# Design review: a minibinder for a GAD-like domain protein

The target, a GAD-like domain protein from Ruegeria meonggei: MTRKFAFDAFIKTLPKDGPGDALSDGMLEKYGGVVPADLTQHWQAHGLGSYGNRALWFIDPDKIIEEIRRFEGAETAIPFARTALGMVFSLVEEGVVMTFPQSNLTEFSSPNLNVWGFGYFRSPDKNRGILSLDIAEKLEPRLGPVDKDTCYGLKTALALGGGDAPEDYAVVNLAVYLDILASVHAET

The starting binder, 68 residues long: RRRLTPAERAELLEELKLLDEEDLEALRKFFRRKGGEGPPDDLSLLEAFDAYPDRIAERARRYYRRRR

## The site

The binder has three helices. Helix 1 lies against the target's Ala6, Ala9, Phe10 and Phe118, and helix 2 against its Phe108, Pro111 and Val115. Helix 3 runs from the target's Gly119 and Tyr120 to its strand residues Phe100, Leu105 and Glu107. Binder carboxylates pair with the target's Arg3, Arg122 and Lys126.

All structures and binding outcomes here are model predictions, and none has been measured in an assay. Each mutant is made from, and compared with, the template: the best design up to that point. Substitutions are always in the binder.

## Helix 3 and the helices before it

As a result of Tyr64 to Arg, predicted affinity is neither gained nor lost. The tyrosine rests on the target's Phe100 and Gln102, whereas the arginine hydrogen-bonds to target Ser132. The polar contact may offset the lost packing. The template is unchanged.

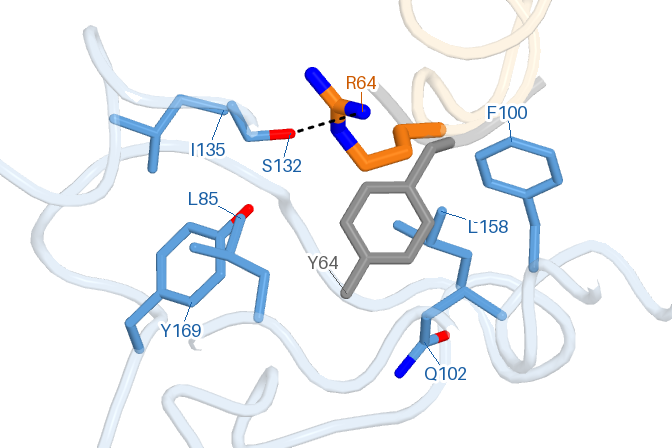
Tyr64 to Arg near target Phe100, Gln102 and Ser132, with the old side chain gray, the new one orange and target residues blue. Here and below, any dashes link polar atoms that lie close in one sampled model; some don't hold up in repeat predictions, and the text doesn't count them.

The mutant combining Asp50 to Ala, Tyr52 to Leu and Tyr63 to Asp is predicted to bind less well, and is dropped. Ala50 gives up salt bridges to the target's Arg122 and Lys126, and Leu52 loses the contact with target Ser109. Asp63 replaces a ring lying on the target's Ser103 and Leu105 with a negative charge near its Glu107. Repulsion is a plausible cost, but this mutant cannot separate the three substitutions.

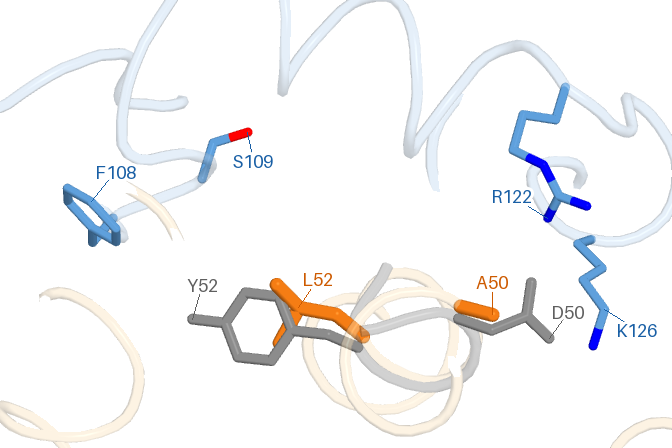
Asp50 to Ala and Tyr52 to Leu, with target Phe108, Ser109, Arg122 and Lys126.

When Leu12 to Gln, Asp23 to Glu and Tyr64 to Leu are introduced, the modelled complex is about as tight as before. Gln12 largely leaves the target's Phe118 and Arg122. Glu23 keeps the salt bridge to target Arg3 and the hydrogen bond to Asn114, and reaches Val115. Leu64 moves from target Phe100 toward Ser103 and Leu158. Gains and losses may cancel, and none of the three is kept.

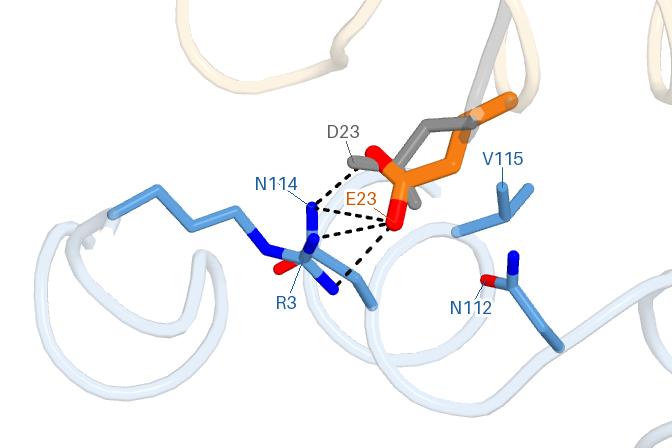
Asp23 to Glu, with target Arg3, Asn112, Asn114 and Val115.

## The surface around target Val115 and Phe108

With Leu27 to Ile, predicted affinity is gained, and this mutant becomes the template. Both side chains sit in helix 2 against target Val115, so the local contact does not explain the gain. Further off, binder Ile56 meets target Tyr120 and binder Tyr63 meets target Phe100, while binder Arg59 loses its salt bridge to target Glu107. The beta-branched side chain may seat the helices a little differently.

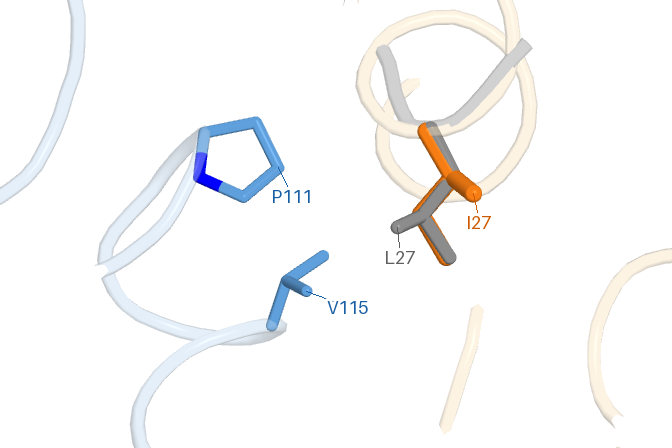
Leu27 to Ile, with target Pro111 and Val115.

On the new template, the prediction for Tyr52 to Phe is detrimental, so the tyrosine stays. This helix 3 residue now has no steady partner on the target, and the phenylalanine actually adds contact with target Phe108. Far away, binder Arg68 loses its links to the target's Glu72 and Asn104 backbone. Nothing at position 52 itself accounts for the loss.

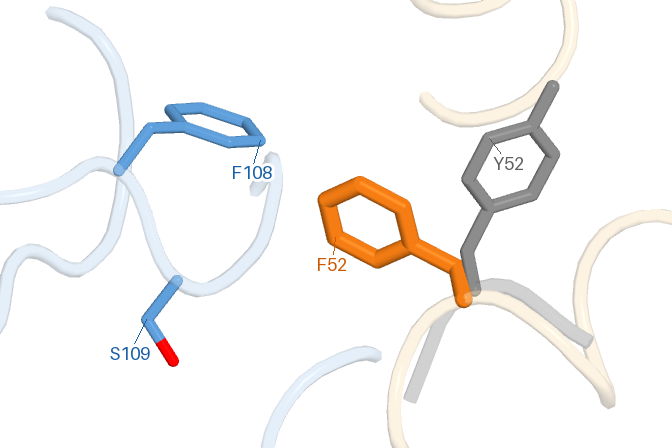
Tyr52 to Phe, with target Phe108 and Ser109.

When Leu18 to His is introduced, the complex is predicted to be weaker. Histidine touches the same target residues, Ala6, Ala9 and Phe10, and keeps the backbone hydrogen bond to Asn114. A polar imidazole probably suits this nonpolar patch less well than leucine does, although the binder's Tyr64 and Arg65 also lose distant polar contacts. Leu18 is retained.

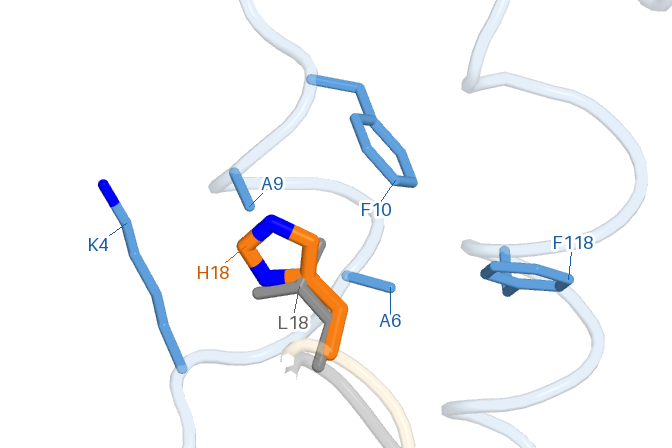
Leu18 to His, with target Ala6, Ala9, Phe10 and Phe118.

Leu19 to Phe brings a large loss of predicted affinity and is discarded. From the loop after helix 1, leucine lies against target Phe118; phenylalanine reaches Val115 as well. Meanwhile binder Ile56 leaves target Tyr120. The rigid ring may be too bulky here, gaining a neighbor at the expense of the wider fit.

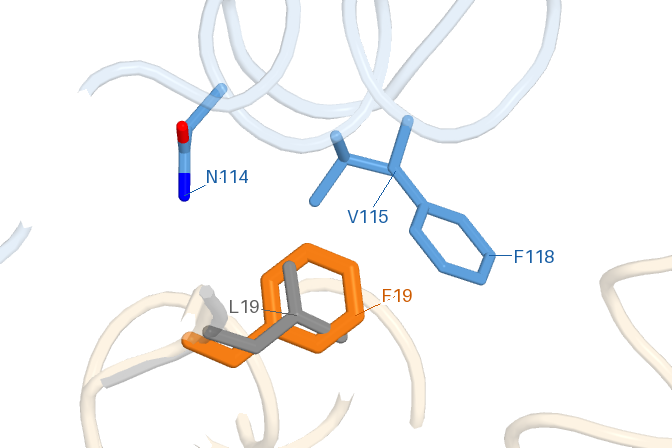
Leu19 to Phe, with target Asn114, Val115 and Phe118.

## The tail and the face of helix 3

The Arg66 to Tyr mutant comes out worse in the prediction and is set aside. In the binder's tail, the arginine only grazes the target's Gln102, Ser103, Leu105 and Leu158, and the tyrosine only grazes its Asp164. Such faint contacts explain little, but neighboring Tyr64 and Arg65 each lose a contact, suggesting that the tail shifts.

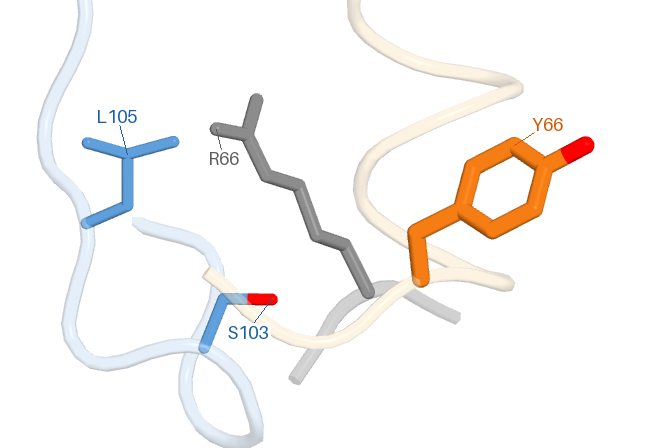
Arg66 to Tyr, with target Ser103 and Leu105.

When Arg59 to Met is introduced, the modelled complex is weaker, and arginine is kept. Arg59 of helix 3 only brushes target Glu107 in this template, while methionine lies against it. A positive charge may be useful near that carboxylate even without a steady salt bridge.

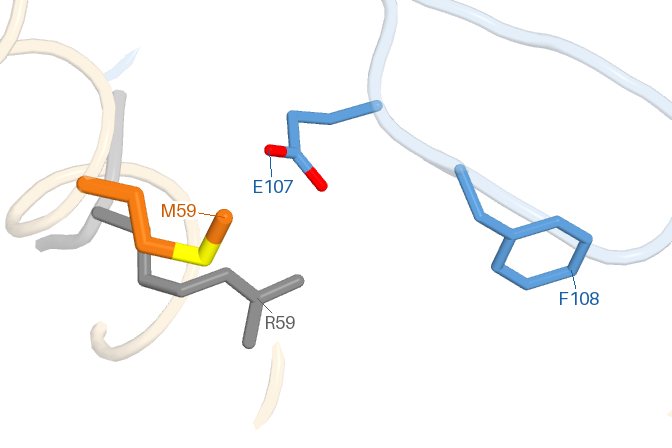
Arg59 to Met, with target Glu107 and Phe108.

As a result of Leu4 to Ala, Pro53 to Val and Ala57 to Ile, predicted affinity rises, and all three enter the template. Position 4 has no steady target contact before or after. Val53 keeps the proline's contacts with the target's Gly119 and Tyr120 and adds Lys126. Ile57 keeps the alanine's contacts with target Gly129 and Ile130 and adds Tyr120 and Lys126.

Glycines leave room on a helix surface, which these branched side chains probably fill, and removing proline restores a backbone NH to helix 3. Elsewhere, binder Tyr52 now hydrogen-bonds to the backbone of target Phe108, and binder Arg59 and Tyr63 both engage target Glu107. No single substitution can be credited.

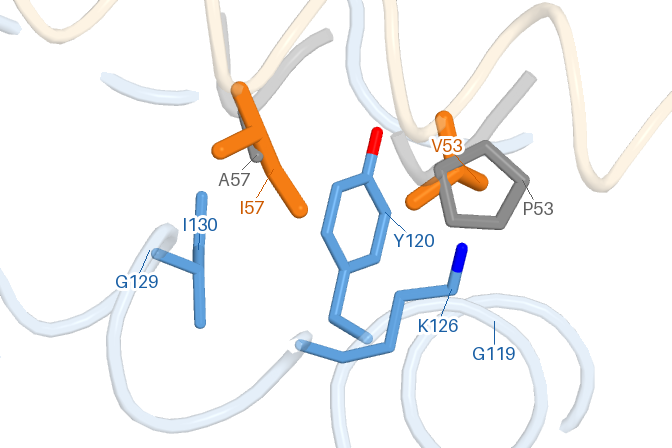
Ala57 to Ile and Pro53 to Val, with target Gly119, Tyr120, Lys126, Gly129 and Ile130.

For Glu15 to Trp, Ile57 to Phe and Tyr63 to Phe together, the predicted verdict is strongly detrimental, and the template stands. Trp15 still lies on the target's Phe118 and Arg122 but cannot form the salt bridge to the latter. Phe57 loses target Tyr120 and Lys126. Phe63 lacks the hydroxyl that bonded to target Glu107 and retains only Leu105, losing Phe100 too. Any of these could contribute.

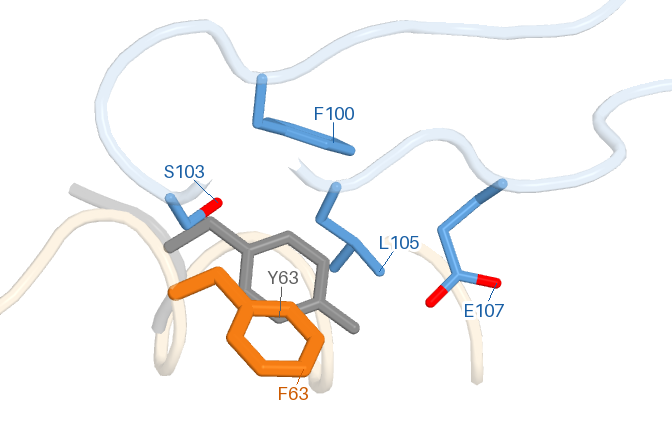
Tyr63 to Phe, with target Phe100, Ser103, Leu105 and Glu107.

## The edges of the interface

When Asp50 to Met is introduced, the predicted complex is no different, and aspartate stays. Methionine trades the salt bridges to target Arg122 and Lys126 for packing against Phe118, Gly119 and Arg122. Those bridges therefore appear replaceable, at least when nonpolar contact takes their place.

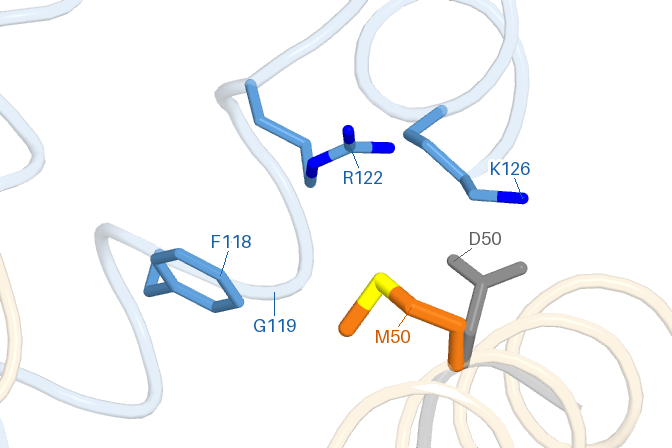
Asp50 to Met, with target Phe118, Gly119, Arg122 and Lys126.

Asp54 to Glu leaves predicted affinity where it was and is not adopted. Either carboxylate pairs with target Lys126, whose flexible side chain can presumably accommodate the extra methylene.

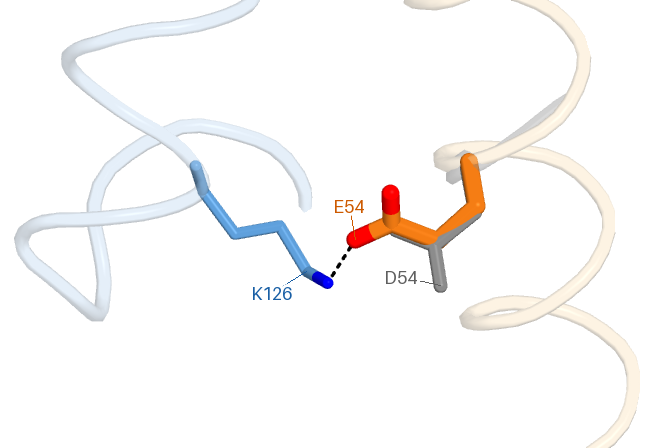
Asp54 to Glu, with target Lys126.

Tyr64 to Arg, made this time on the current template, is computed to be inconsequential. The tyrosine now lies among the target's Leu85, Phe100, Ser132 and Ile135, and arginine keeps only Ile135. New polar contacts, including a salt bridge from binder Arg65 to target Asp164, may compensate. Tyr64 remains.

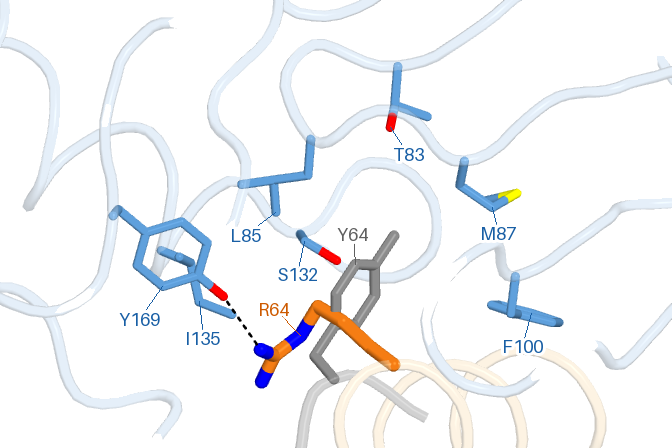
Tyr64 to Arg, with target Leu85, Phe100, Ser132 and Ile135.

When Leu12 to Asp, Phe30 to Leu and Arg65 to Gln are introduced, the modelled complex is neither tighter nor weaker. Asp12 turns a marginal contact into a salt bridge with target Arg122, while binder Glu15 loses its packing on that residue and on Phe118. Leu30 rests on target Phe108 as the phenylalanine did, and position 65 stays at the fringe, near target Asp164. The set is not carried forward.

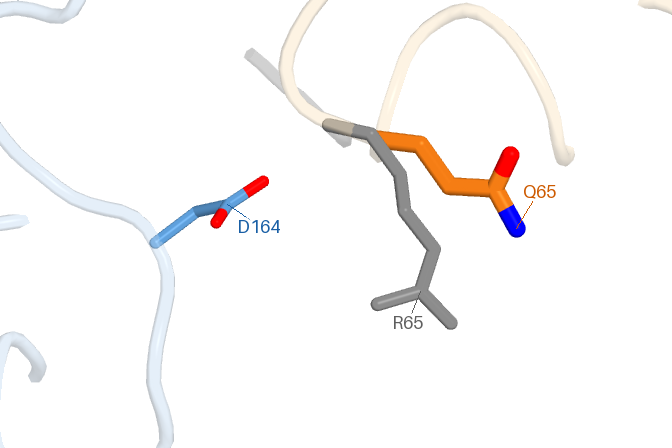
Arg65 to Gln, with target Asp164.

## The target strand around Glu107

As a result of Tyr52 to Leu, Arg59 to Leu and Tyr63 to Gln, predicted affinity is lost, and the mutant is dropped. Leu52 exchanges hydrogen bonds to the target backbone at Phe108 and Ser109 for contact with Phe108. Leu59 touches target Phe100 and Glu107 but has no charge to offer. Gln63 lies on target Met87 and Phe100, away from Glu107. Binder Arg55 picks up a salt bridge to Glu107, apparently without making up the difference. The result agrees with Arg59 to Met, though the cause is not isolated.

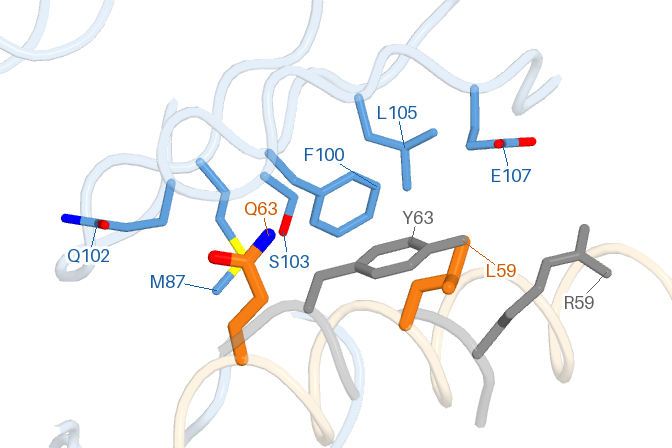
Tyr63 to Gln and Arg59 to Leu, with target Met87, Phe100, Leu105 and Glu107.

Tyr52 to Phe alone is predicted to be inconsequential on this template, which keeps its tyrosine. Phenylalanine gives up the backbone hydrogen bonds to target Phe108 and Ser109 and leans on Phe108 instead. The same substitution was detrimental earlier, when those bonds were absent, so its effect seems to depend on the surrounding design more than on the hydroxyl's contacts.

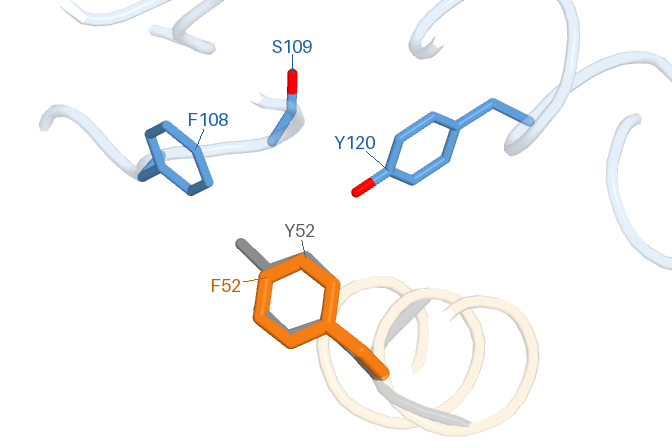
Tyr52 to Phe, with target Phe108, Ser109 and Tyr120.

When Tyr63 to Arg is introduced, the predicted complex is essentially unchanged, and so is the template. Arginine still lies across the target's Phe100 and Leu105, and a salt bridge to Glu107 replaces the hydrogen bond. Both residues offer a nonpolar body with a hydrogen-bond donor at the tip, which may be why they are interchangeable.

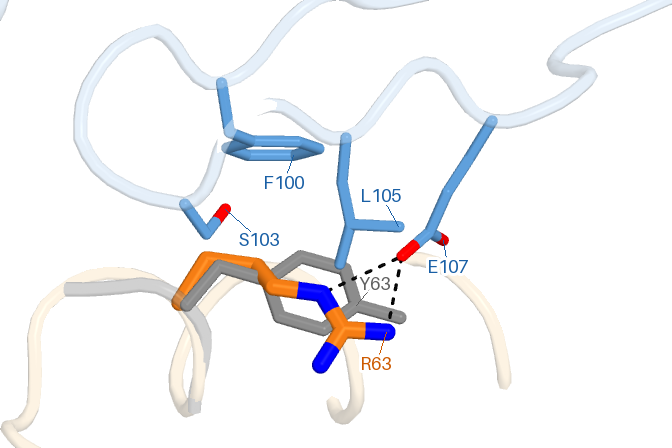
Tyr63 to Arg, with target Phe100, Ser103, Leu105 and Glu107.

## The resulting design

The best design overall carries Leu4 to Ala, Leu27 to Ile, Pro53 to Val and Ala57 to Ile. It is predicted to bind far better than the starting binder, and its interface is modelled with confidence.

Its sequence: RRRATPAERAELLEELKLLDEEDLEAIRKFFRRKGGEGPPDDLSLLEAFDAYVDRIIERARRYYRRRR

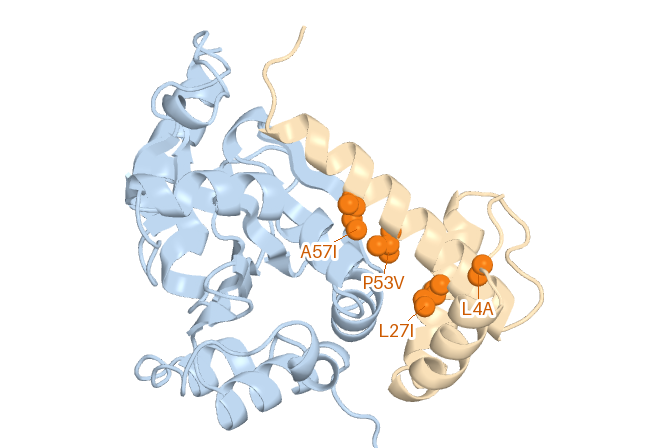
The whole final complex, with the target pale blue, the binder pale orange and the side chains that differ from the start as orange spheres.

## What this target wants

The predictions favor medium-sized aliphatic side chains in the middle of the interface: binder Leu18 on the target's Ala6, Ala9 and Phe10, Leu19 on its Phe118, and Ile27 on its Val115. They also favor Val53 and Ile57 over the target's Gly119, Tyr120, Gly129 and Ile130, although that pair arrives only together with Ala4.

Facing target Glu107, the predictions favor arginine at binder position 59 and tyrosine or arginine at 63. Binder carboxylates at 15, 20, 23, 50 and 54 complement the target's Arg3, Arg122 and Lys126, though methionine serves as well at 50 and glutamate at 54. Position 64 is tolerant, while tyrosine is the safer choice at 52.

The substitutions to avoid, on these predictions, are phenylalanine at 19 above all, then histidine at 18, methionine at 59 and tyrosine at 66. Aromatic rings at 15 and 57, and aspartate, phenylalanine or glutamine at 63, are suspect, but appear only in combined mutants. An added contact is not enough by itself: several mutants gain one and are still predicted to bind less well.